Engineer: How can an antibody grip a surface that mixes greasy side chains with charges of both signs? The target is a ubiquinone-binding protein from a Betaproteobacteria bacterium.

Target: MKHVIRSVFTPHSASKMYALVNDVASYSKFLPWCSGGEVIEASDTRMKARVDIAYLGIQQSFTTNNALQQDKQIDLALVSGPFSKLTGQWRFTQLGDVGCKVEFELNYAFEGVIGSLVSPVFDRIAATFVDAFVKRADELDIS

Starting Fv: VH: QVQLQQSGTELKKPGASVKISCKATGYTYRGDFIEWIKQRPGHGLEWIGEIMTYLGTTNYNENFKGKATFTANTSSNTVYMQLSSLTSEDSAVYYCARLNGRGLPLYWGQGTLVTVSA VL: DIVMTQSQKFMSTSVGDRVSVTCKASQNIIILLAWYQEKPGQSPKTLIYSASKRASGVPDRFTGSASGTDFTLTITNVQSEDLAEYFCQQHLDLPSTFGGGTKLEIK

A model of the two together, with the target as the first chain:
Amino acid sequence: MKHVIRSVFTPHSASKMYALVNDVASYSKFLPWCSGGEVIEASDTRMKARVDIAYLGIQQSFTTNNALQQDKQIDLALVSGPFSKLTGQWRFTQLGDVGCKVEFELNYAFEGVIGSLVSPVFDRIAATFVDAFVKRADELDIS
Amino acid sequence: QVQLQQSGTELKKPGASVKISCKATGYTYRGDFIEWIKQRPGHGLEWIGEIMTYLGTTNYNENFKGKATFTANTSSNTVYMQLSSLTSEDSAVYYCARLNGRGLPLYWGQGTLVTVSA
Amino acid sequence: DIVMTQSQKFMSTSVGDRVSVTCKASQNIIILLAWYQEKPGQSPKTLIYSASKRASGVPDRFTGSASGTDFTLTITNVQSEDLAEYFCQQHLDLPSTFGGGTKLEIK
């Protein structure tokens, strides 16, 4: 069982950061190891989405059900993928007019002995999620 | 065609520092890992570390912590390695190499010879 | 650290022969292994990635294979231009270590 916790302060609004994280279809535009993303089903309060990851000829996909709280929180749970367990949470806390706090938590375990061998690659990917979205928000402001 | 162009040969005295550049042409650094590799005659290839160009995140081989420092300038499409407190053991050819995060083959720069002598 | 072992430091062969360069990983690295060719006076060139996939422009007489933690670069119909040192590298975990190299000599 692996547990990733990352928290950052950003000058971007909670609404902007929420929108970037919730826009799974755009992930492959800026996440280096992401080869695709698809929104399968969506409503105001739920999203089912698939994320595709590629690293040096290893390709994996996982699908999550996400519970959505607009501009505040995204909870994710595994539907399918190479994990025996995957749960996560994004939280976005608006800090007046100076930005927001972005909190990310992920709990996962890969399925079987072979799954455990790919863990170092996924650990490295998971540790970069928050920083990648903040970097993307910075890029969009400049353009 | 992706190519990695490194800065030229460096002649340095012990105790000095050196900064080697690695510039991509035909390709903008975005989301790749740029690795740095040391080659001395008789010692094979040593992985110094890597920098992820998009985020600037660095990982160093423990043997090179305090010796090597990586930086990137995304506006110039260039990454740098600085070697500090040079000794004769730092005399080597240094390569940068590109590893695409999606499993494309590693591309190598032409190498930079660093010679450290009194 | 993952140790990559190339047990033969030197190999000698003749034009037209078949030769195999071996690389053993100290632990399972799946298929995250590359083979490089370094000819005299030249920088390394990628031959094989993902254990068995040829890089663009690499002749099909170069093939890569894997069995567990044992990796093999096979060169068939050896040519005089294959005079080089051959290195493996694993990309599963950091530090991303190299094998010690195998120098191929052509009689």

Analyst: It must cover the hydrophobic patches without stranding the charges. The structures and outcomes here come from prediction, with no binding measurements behind them. Binder residues carry HC (heavy chain) or LC (light chain), numbered sequentially along each; unlabelled residues are the target's.

Initially, HC Y54 lies against P32, K135 and E139, and HC E50 forms a salt bridge with R124. The light chain covers Y55, L56, L117 and P120. Our baseline is always the best design so far.

Engineer: Does HC Y54S with LC L92F give the target a stronger partner?

Analyst: No, a far weaker one is predicted. Serine cannot reproduce the tyrosine's packing or readily reach its hydrogen-bond partner, E139. LC 92, previously just brushing L117, P120 and V121, gains bulk. No reliable pose emerges, so either edit could be responsible.

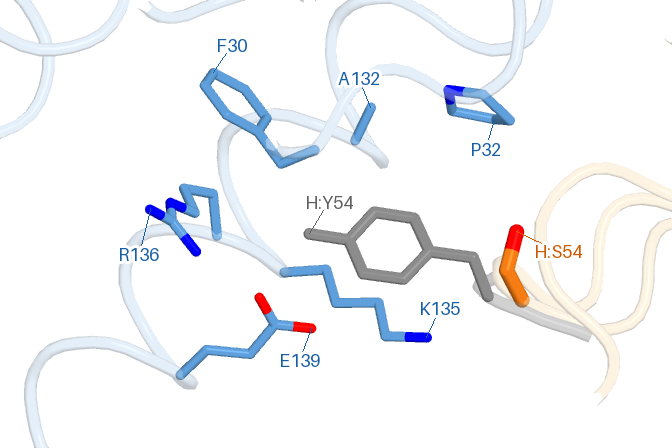
HC Y54S near P32, K135 and E139, with the old side chain gray, the new orange and target residues blue. Each close-up shows one of several predicted models, with close polar atoms joined by dashes; the text follows the consensus of the predictions, so the two can differ.

Engineer: Do HC Y54R, HC G103Y and LC D93N improve affinity?

Analyst: No, predicted affinity drops sharply, leaving the pose uncertain. Arginine might pair with E139, but it also brings positive charge toward K135. A tyrosine at HC 103 could crowd L56, and LC 93 stays polar beside P120.

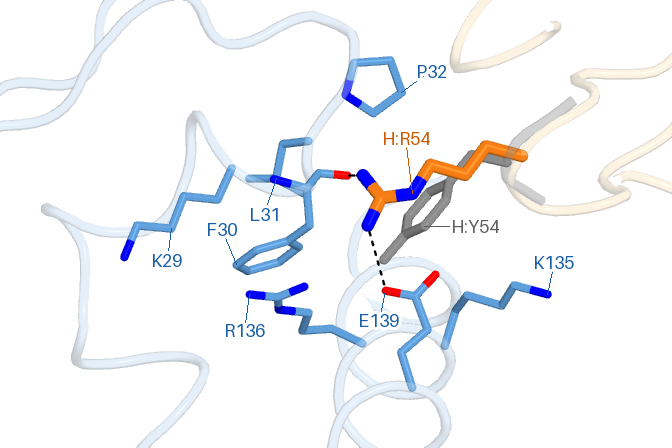
HC Y54R near P32, K135, R136 and E139.

Engineer: How does HC G101Y with LC I30G compare with the baseline?

Analyst: It outperforms it in the prediction, and both edits stay. Where glycine made only glancing contact, HC Y101 packs against Y55 and forms a backbone hydrogen bond with L56. LC G30 gives up packing on I58 and L117, while LC L92 settles against L117 and P120. The new packing plausibly outweighs the loss.

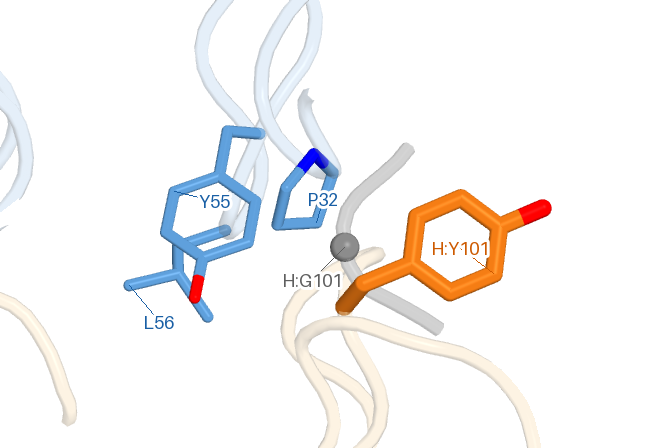
HC G101Y beside P32, Y55 and L56.

Engineer: If the baseline acquires HC F33T and LC D93F, which way does binding move?

Analyst: Upward, the prediction says, so both carry forward. HC 33 largely releases Y55. LC 93 still meets P120, now with an aromatic ring, which probably suits proline better than a carboxylate does. The backbones of LC H91 and LC L92 also gain hydrogen bonds to R124.

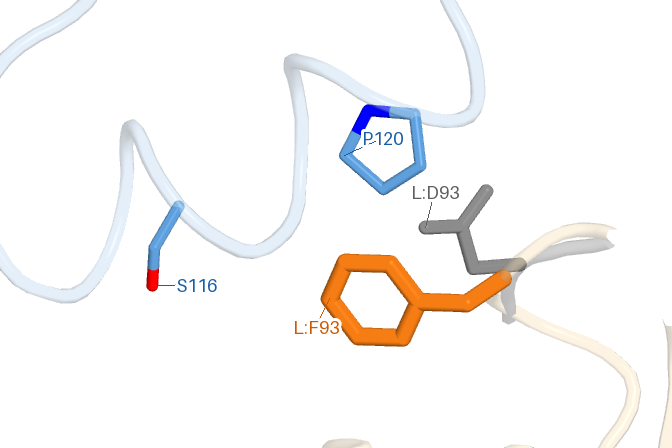
LC D93F beside S116 and P120.

Engineer: Do HC Y101I and LC L94I make a stronger partner?

Analyst: No, a roughly equivalent one is expected, and the baseline stands. HC I101 keeps the Y55 packing and L56 backbone bond, adding P32 and W33. LC 94 still rests on R124. Both sites seem to tolerate another sizeable hydrophobic residue.

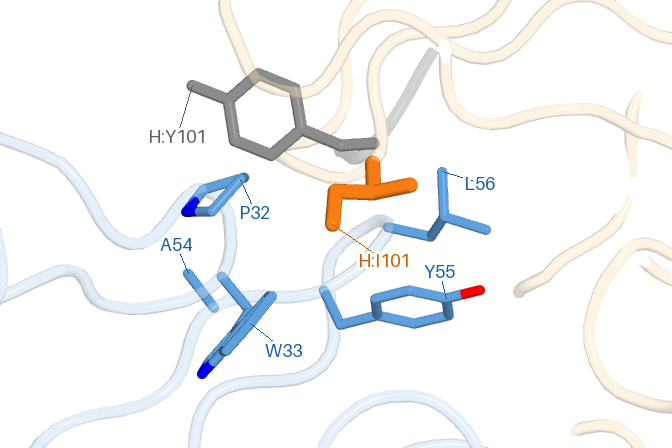
HC Y101I among P32, W33, Y55 and L56.

Engineer: Is affinity improved by HC L55I, HC L99I and LC I29Q?

Analyst: No, computed affinity drops. HC 55 trades K135 for P32 and D131, HC 99 loses its hold on L56, and LC 29 remains peripheral. Branching nearer the backbone may leave HC I99 unable to reach as leucine did.

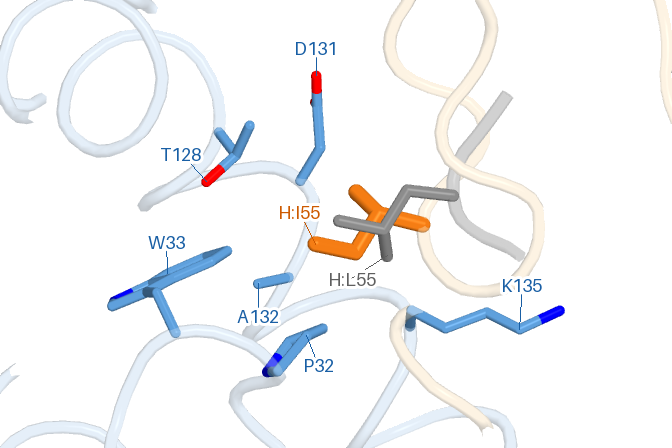
HC L55I near P32, T128, D131 and A132.

Engineer: Where does HC L55Q with LC L92M stand against the baseline?

Analyst: It is predicted to fall far short. HC Q55 keeps T128 and adds D131, but leaves A132 and K135. LC M92 still covers L117 and P120, yet its backbone bond to R124 disappears. Those losses may contribute, though they hardly explain so large a fall.

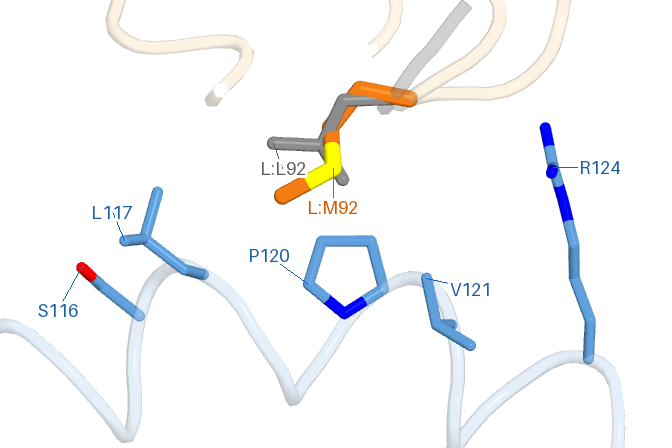
LC L92M beside L117, P120 and R124.

Engineer: Suppose we add HC G31V, HC T57R and LC L92T. Where does binding go?

Analyst: Steeply downward in the prediction, with no trustworthy pose. Threonine offers less hydrophobic surface to L117 and P120 than leucine. Valine adds bulk near P32 and Y55, and arginine puts a long, charged chain where HC T57 met T128. Any could be costly.

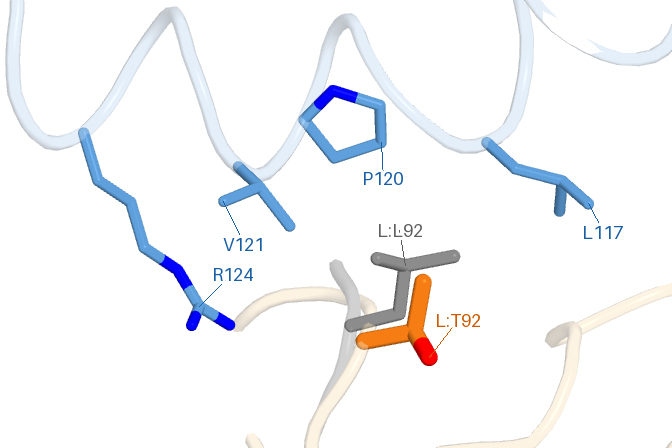
LC L92T near L117, P120, V121 and R124.

Engineer: Would HC G31A, HC Y54L and HC L99N give a stronger partner?

Analyst: No, a much weaker one is expected, and its placement is unresolved. Leucine lacks the hydroxyl for bonding to E139, asparagine is a polar substitute against L56, and alanine adds a methyl near P32.

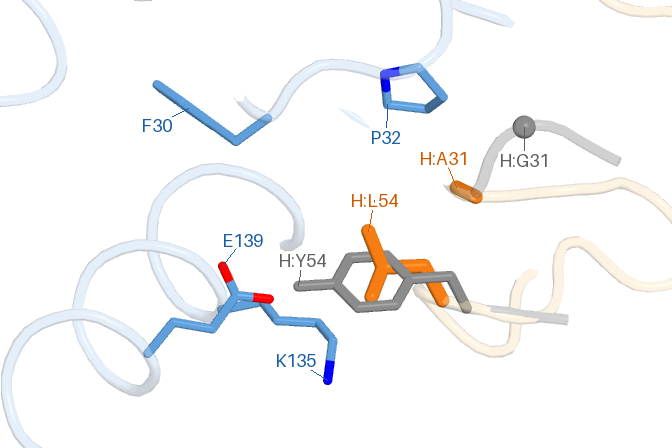
HC Y54L and HC G31A near F30, P32, K135 and E139.

Engineer: Does affinity improve with HC T33G and HC M52Q?

Analyst: No, modelled affinity declines. HC 33 loses its light touch on Y55, while HC 52 leaves T128 and merely grazes P32. Contacts appear elsewhere, but apparently cannot replace methionine's nonpolar packing and the threonine side chain.

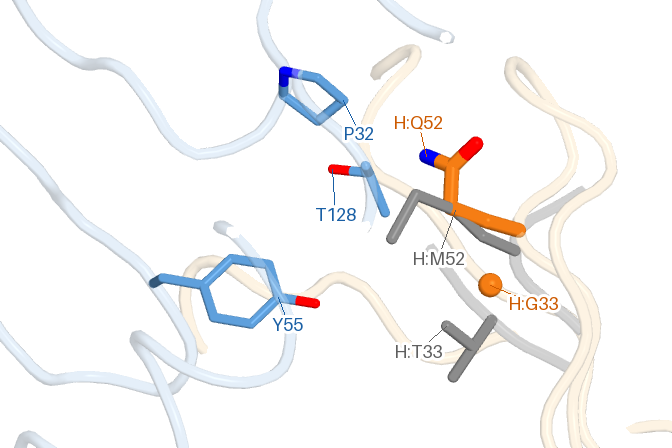
HC M52Q and HC T33G near P32, Y55 and T128.

Engineer: How does a variant with HC L55E, HC N100H and LC H91M compare?

Analyst: It is predicted to beat the baseline, and all three are retained. HC E55 keeps T128 and A132 and exchanges K135 for D131, an unexpected neighbour for an acid. HC 100 still skims L56, and LC 91 keeps its backbone bond to R124. The gain may be indirect: HC M52 now packs against R124, and HC Y54 against F30 and P32.

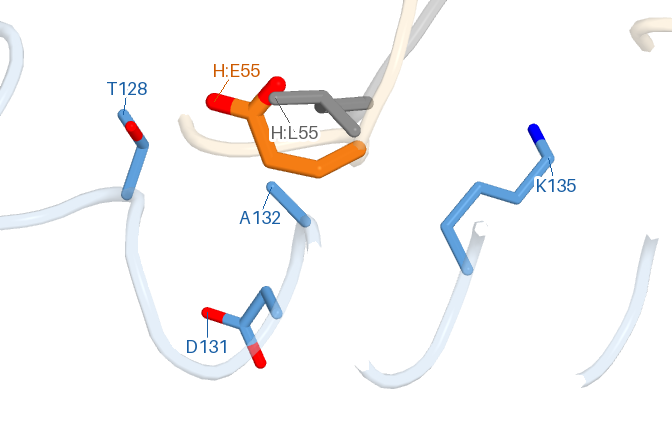
HC L55E among T128, D131, A132 and K135.

Engineer: With HC Y101V, LC L32Y and LC F93L, which direction does binding take?

Analyst: Sharply downward, by prediction, and no dependable pose remains. Valine offers less reach toward P32 and Y55, leucine removes the ring against P120, and a tyrosine at LC 32 might crowd L56 and I58.

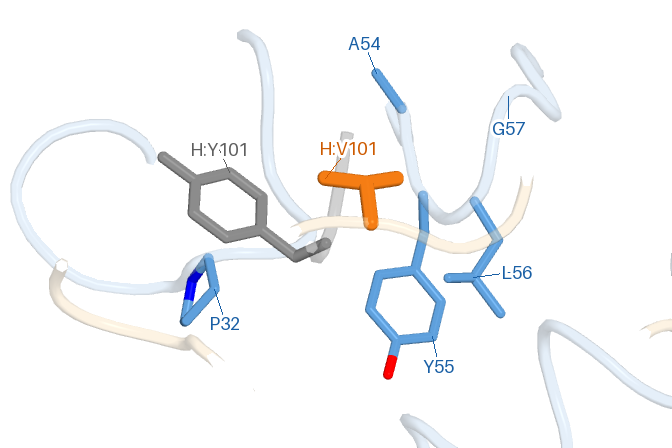
HC Y101V overlaid on the earlier design's pose, near P32, Y55 and L56.

Engineer: Do HC R102I and LC F93S offer the target a stronger partner?

Analyst: No, the predicted partner is far weaker, with no settled pose. Serine would leave P120 poorly covered, although aspartate there once allowed docking. HC R102 only skirted C34 and L56, so its contacts say little about the effect of isoleucine.

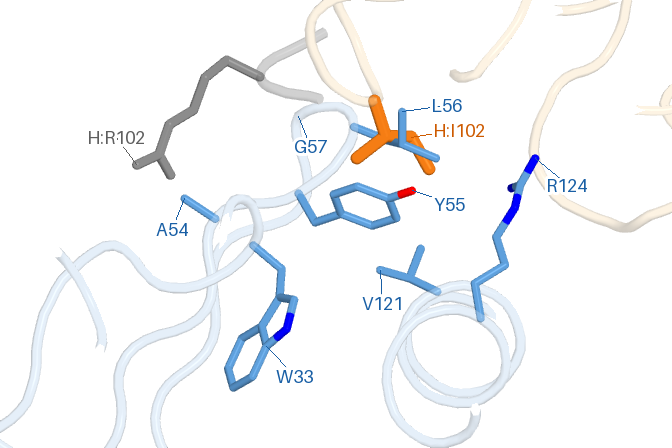
HC R102I overlaid on the earlier design's pose, near A54, L56 and G57.

Engineer: Do HC G103D, LC L92Q and LC L94S raise affinity?

Analyst: No, expected affinity plunges, and the docking is uncertain. Polar groups replace the leucines covering L117, P120 and R124, while a charge arrives near L56. Lost hydrophobic burial is a reasonable suspect.

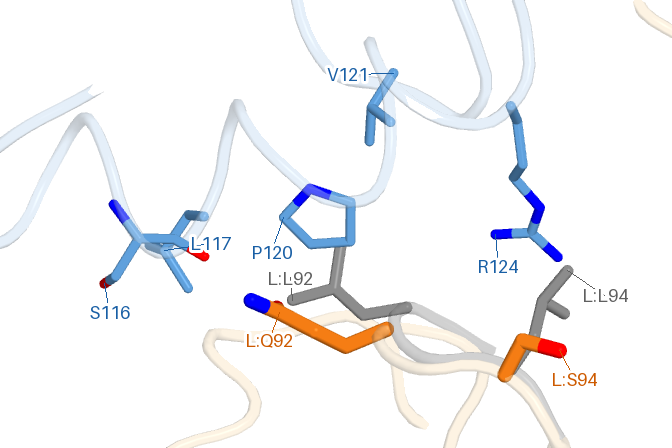
LC L92Q and LC L94S overlaid on the earlier design's pose, near L117, P120 and R124.

Engineer: How do HC Y101G and HC G103P fare against the baseline?

Analyst: They fall short in the prediction. HC G101 preserves the backbone bond to L56 but sheds the packing on P32 and Y55. HC P103 loses glycine's faint contact with L56 and G57. Missing side-chain packing or a stiffened loop could each account for it.

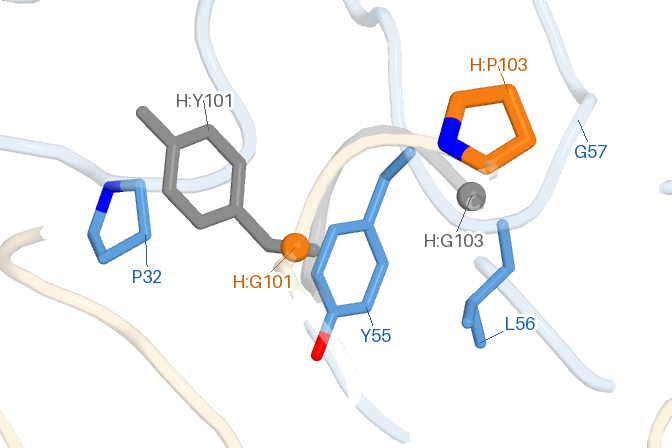
HC Y101G and HC G103P near P32, Y55, L56 and G57.

Engineer: If the baseline takes on LC L32I and LC M91F, how does binding shift?

Analyst: Upward, as modelled, and both are kept. Each now packs against L56, which LC L32 only brushed, and LC F91 retains the backbone bond to R124. HC T33 gains a hydrogen bond to Y55, while HC Y101 loses its Y55 packing and L56 backbone bond. Enclosing L56 in nonpolar side chains plausibly compensates.

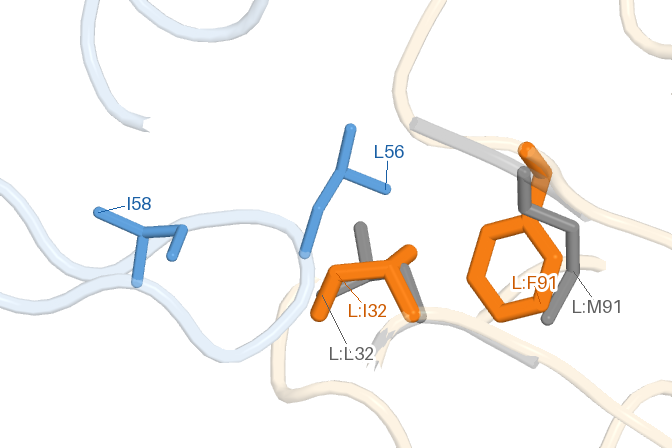
LC M91F and LC L32I beside L56 and I58.

Engineer: Which design is best overall?

Analyst: The one from that step, with a confidently modelled interface and far better predicted binding than the start.

Final Fv: VH: QVQLQQSGTELKKPGASVKISCKATGYTYRGDTIEWIKQRPGHGLEWIGEIMTYEGTTNYNENFKGKATFTANTSSNTVYMQLSSLTSEDSAVYYCARLHYRGLPLYWGQGTLVTVSA VL: DIVMTQSQKFMSTSVGDRVSVTCKASQNIGIILAWYQEKPGQSPKTLIYSASKRASGVPDRFTGSASGTDFTLTITNVQSEDLAEYFCQQFLFLPSTFGGGTKLEIK

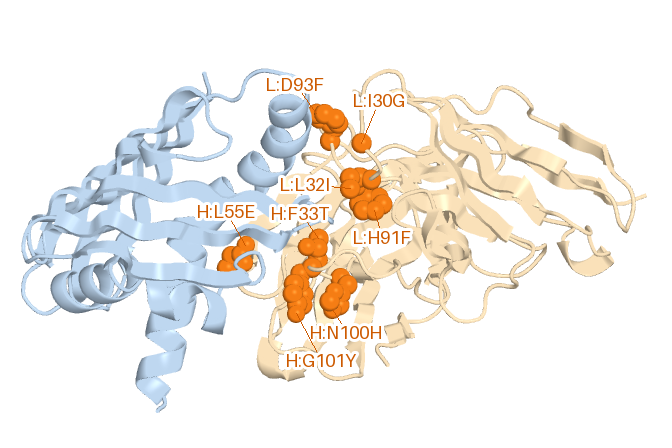
The whole final complex, target pale blue and binder pale orange, with side chains changed from the start as orange spheres.

Engineer: What does this target want from a binder?

Analyst: The predictions favor hydrophobic cover held between polar anchors, though every step combines edits, so individual preferences are inferred. HC Y54 supplies a ring for F30, P32 and K135 and a hydroxyl for E139. HC E50 pairs with R124, which the backbones of LC 91 and LC 92 also engage.

L56 suits nonpolar partners such as LC I32 and LC F91. The stretch from L117 to R124 suits leucine at LC 92, phenylalanine at LC 93, and leucine or isoleucine at LC 94. On the heavy chain, the favored design has methionine at HC 52, glutamate at HC 55, a small hydrogen-bonding residue at HC 33 and a sizeable hydrophobic one at HC 101.

The predictions argue against replacing HC Y54, LC L92, HC L99 or HC G103, shrinking HC 101 to valine or glycine, and putting polar side chains over the hydrophobic patches.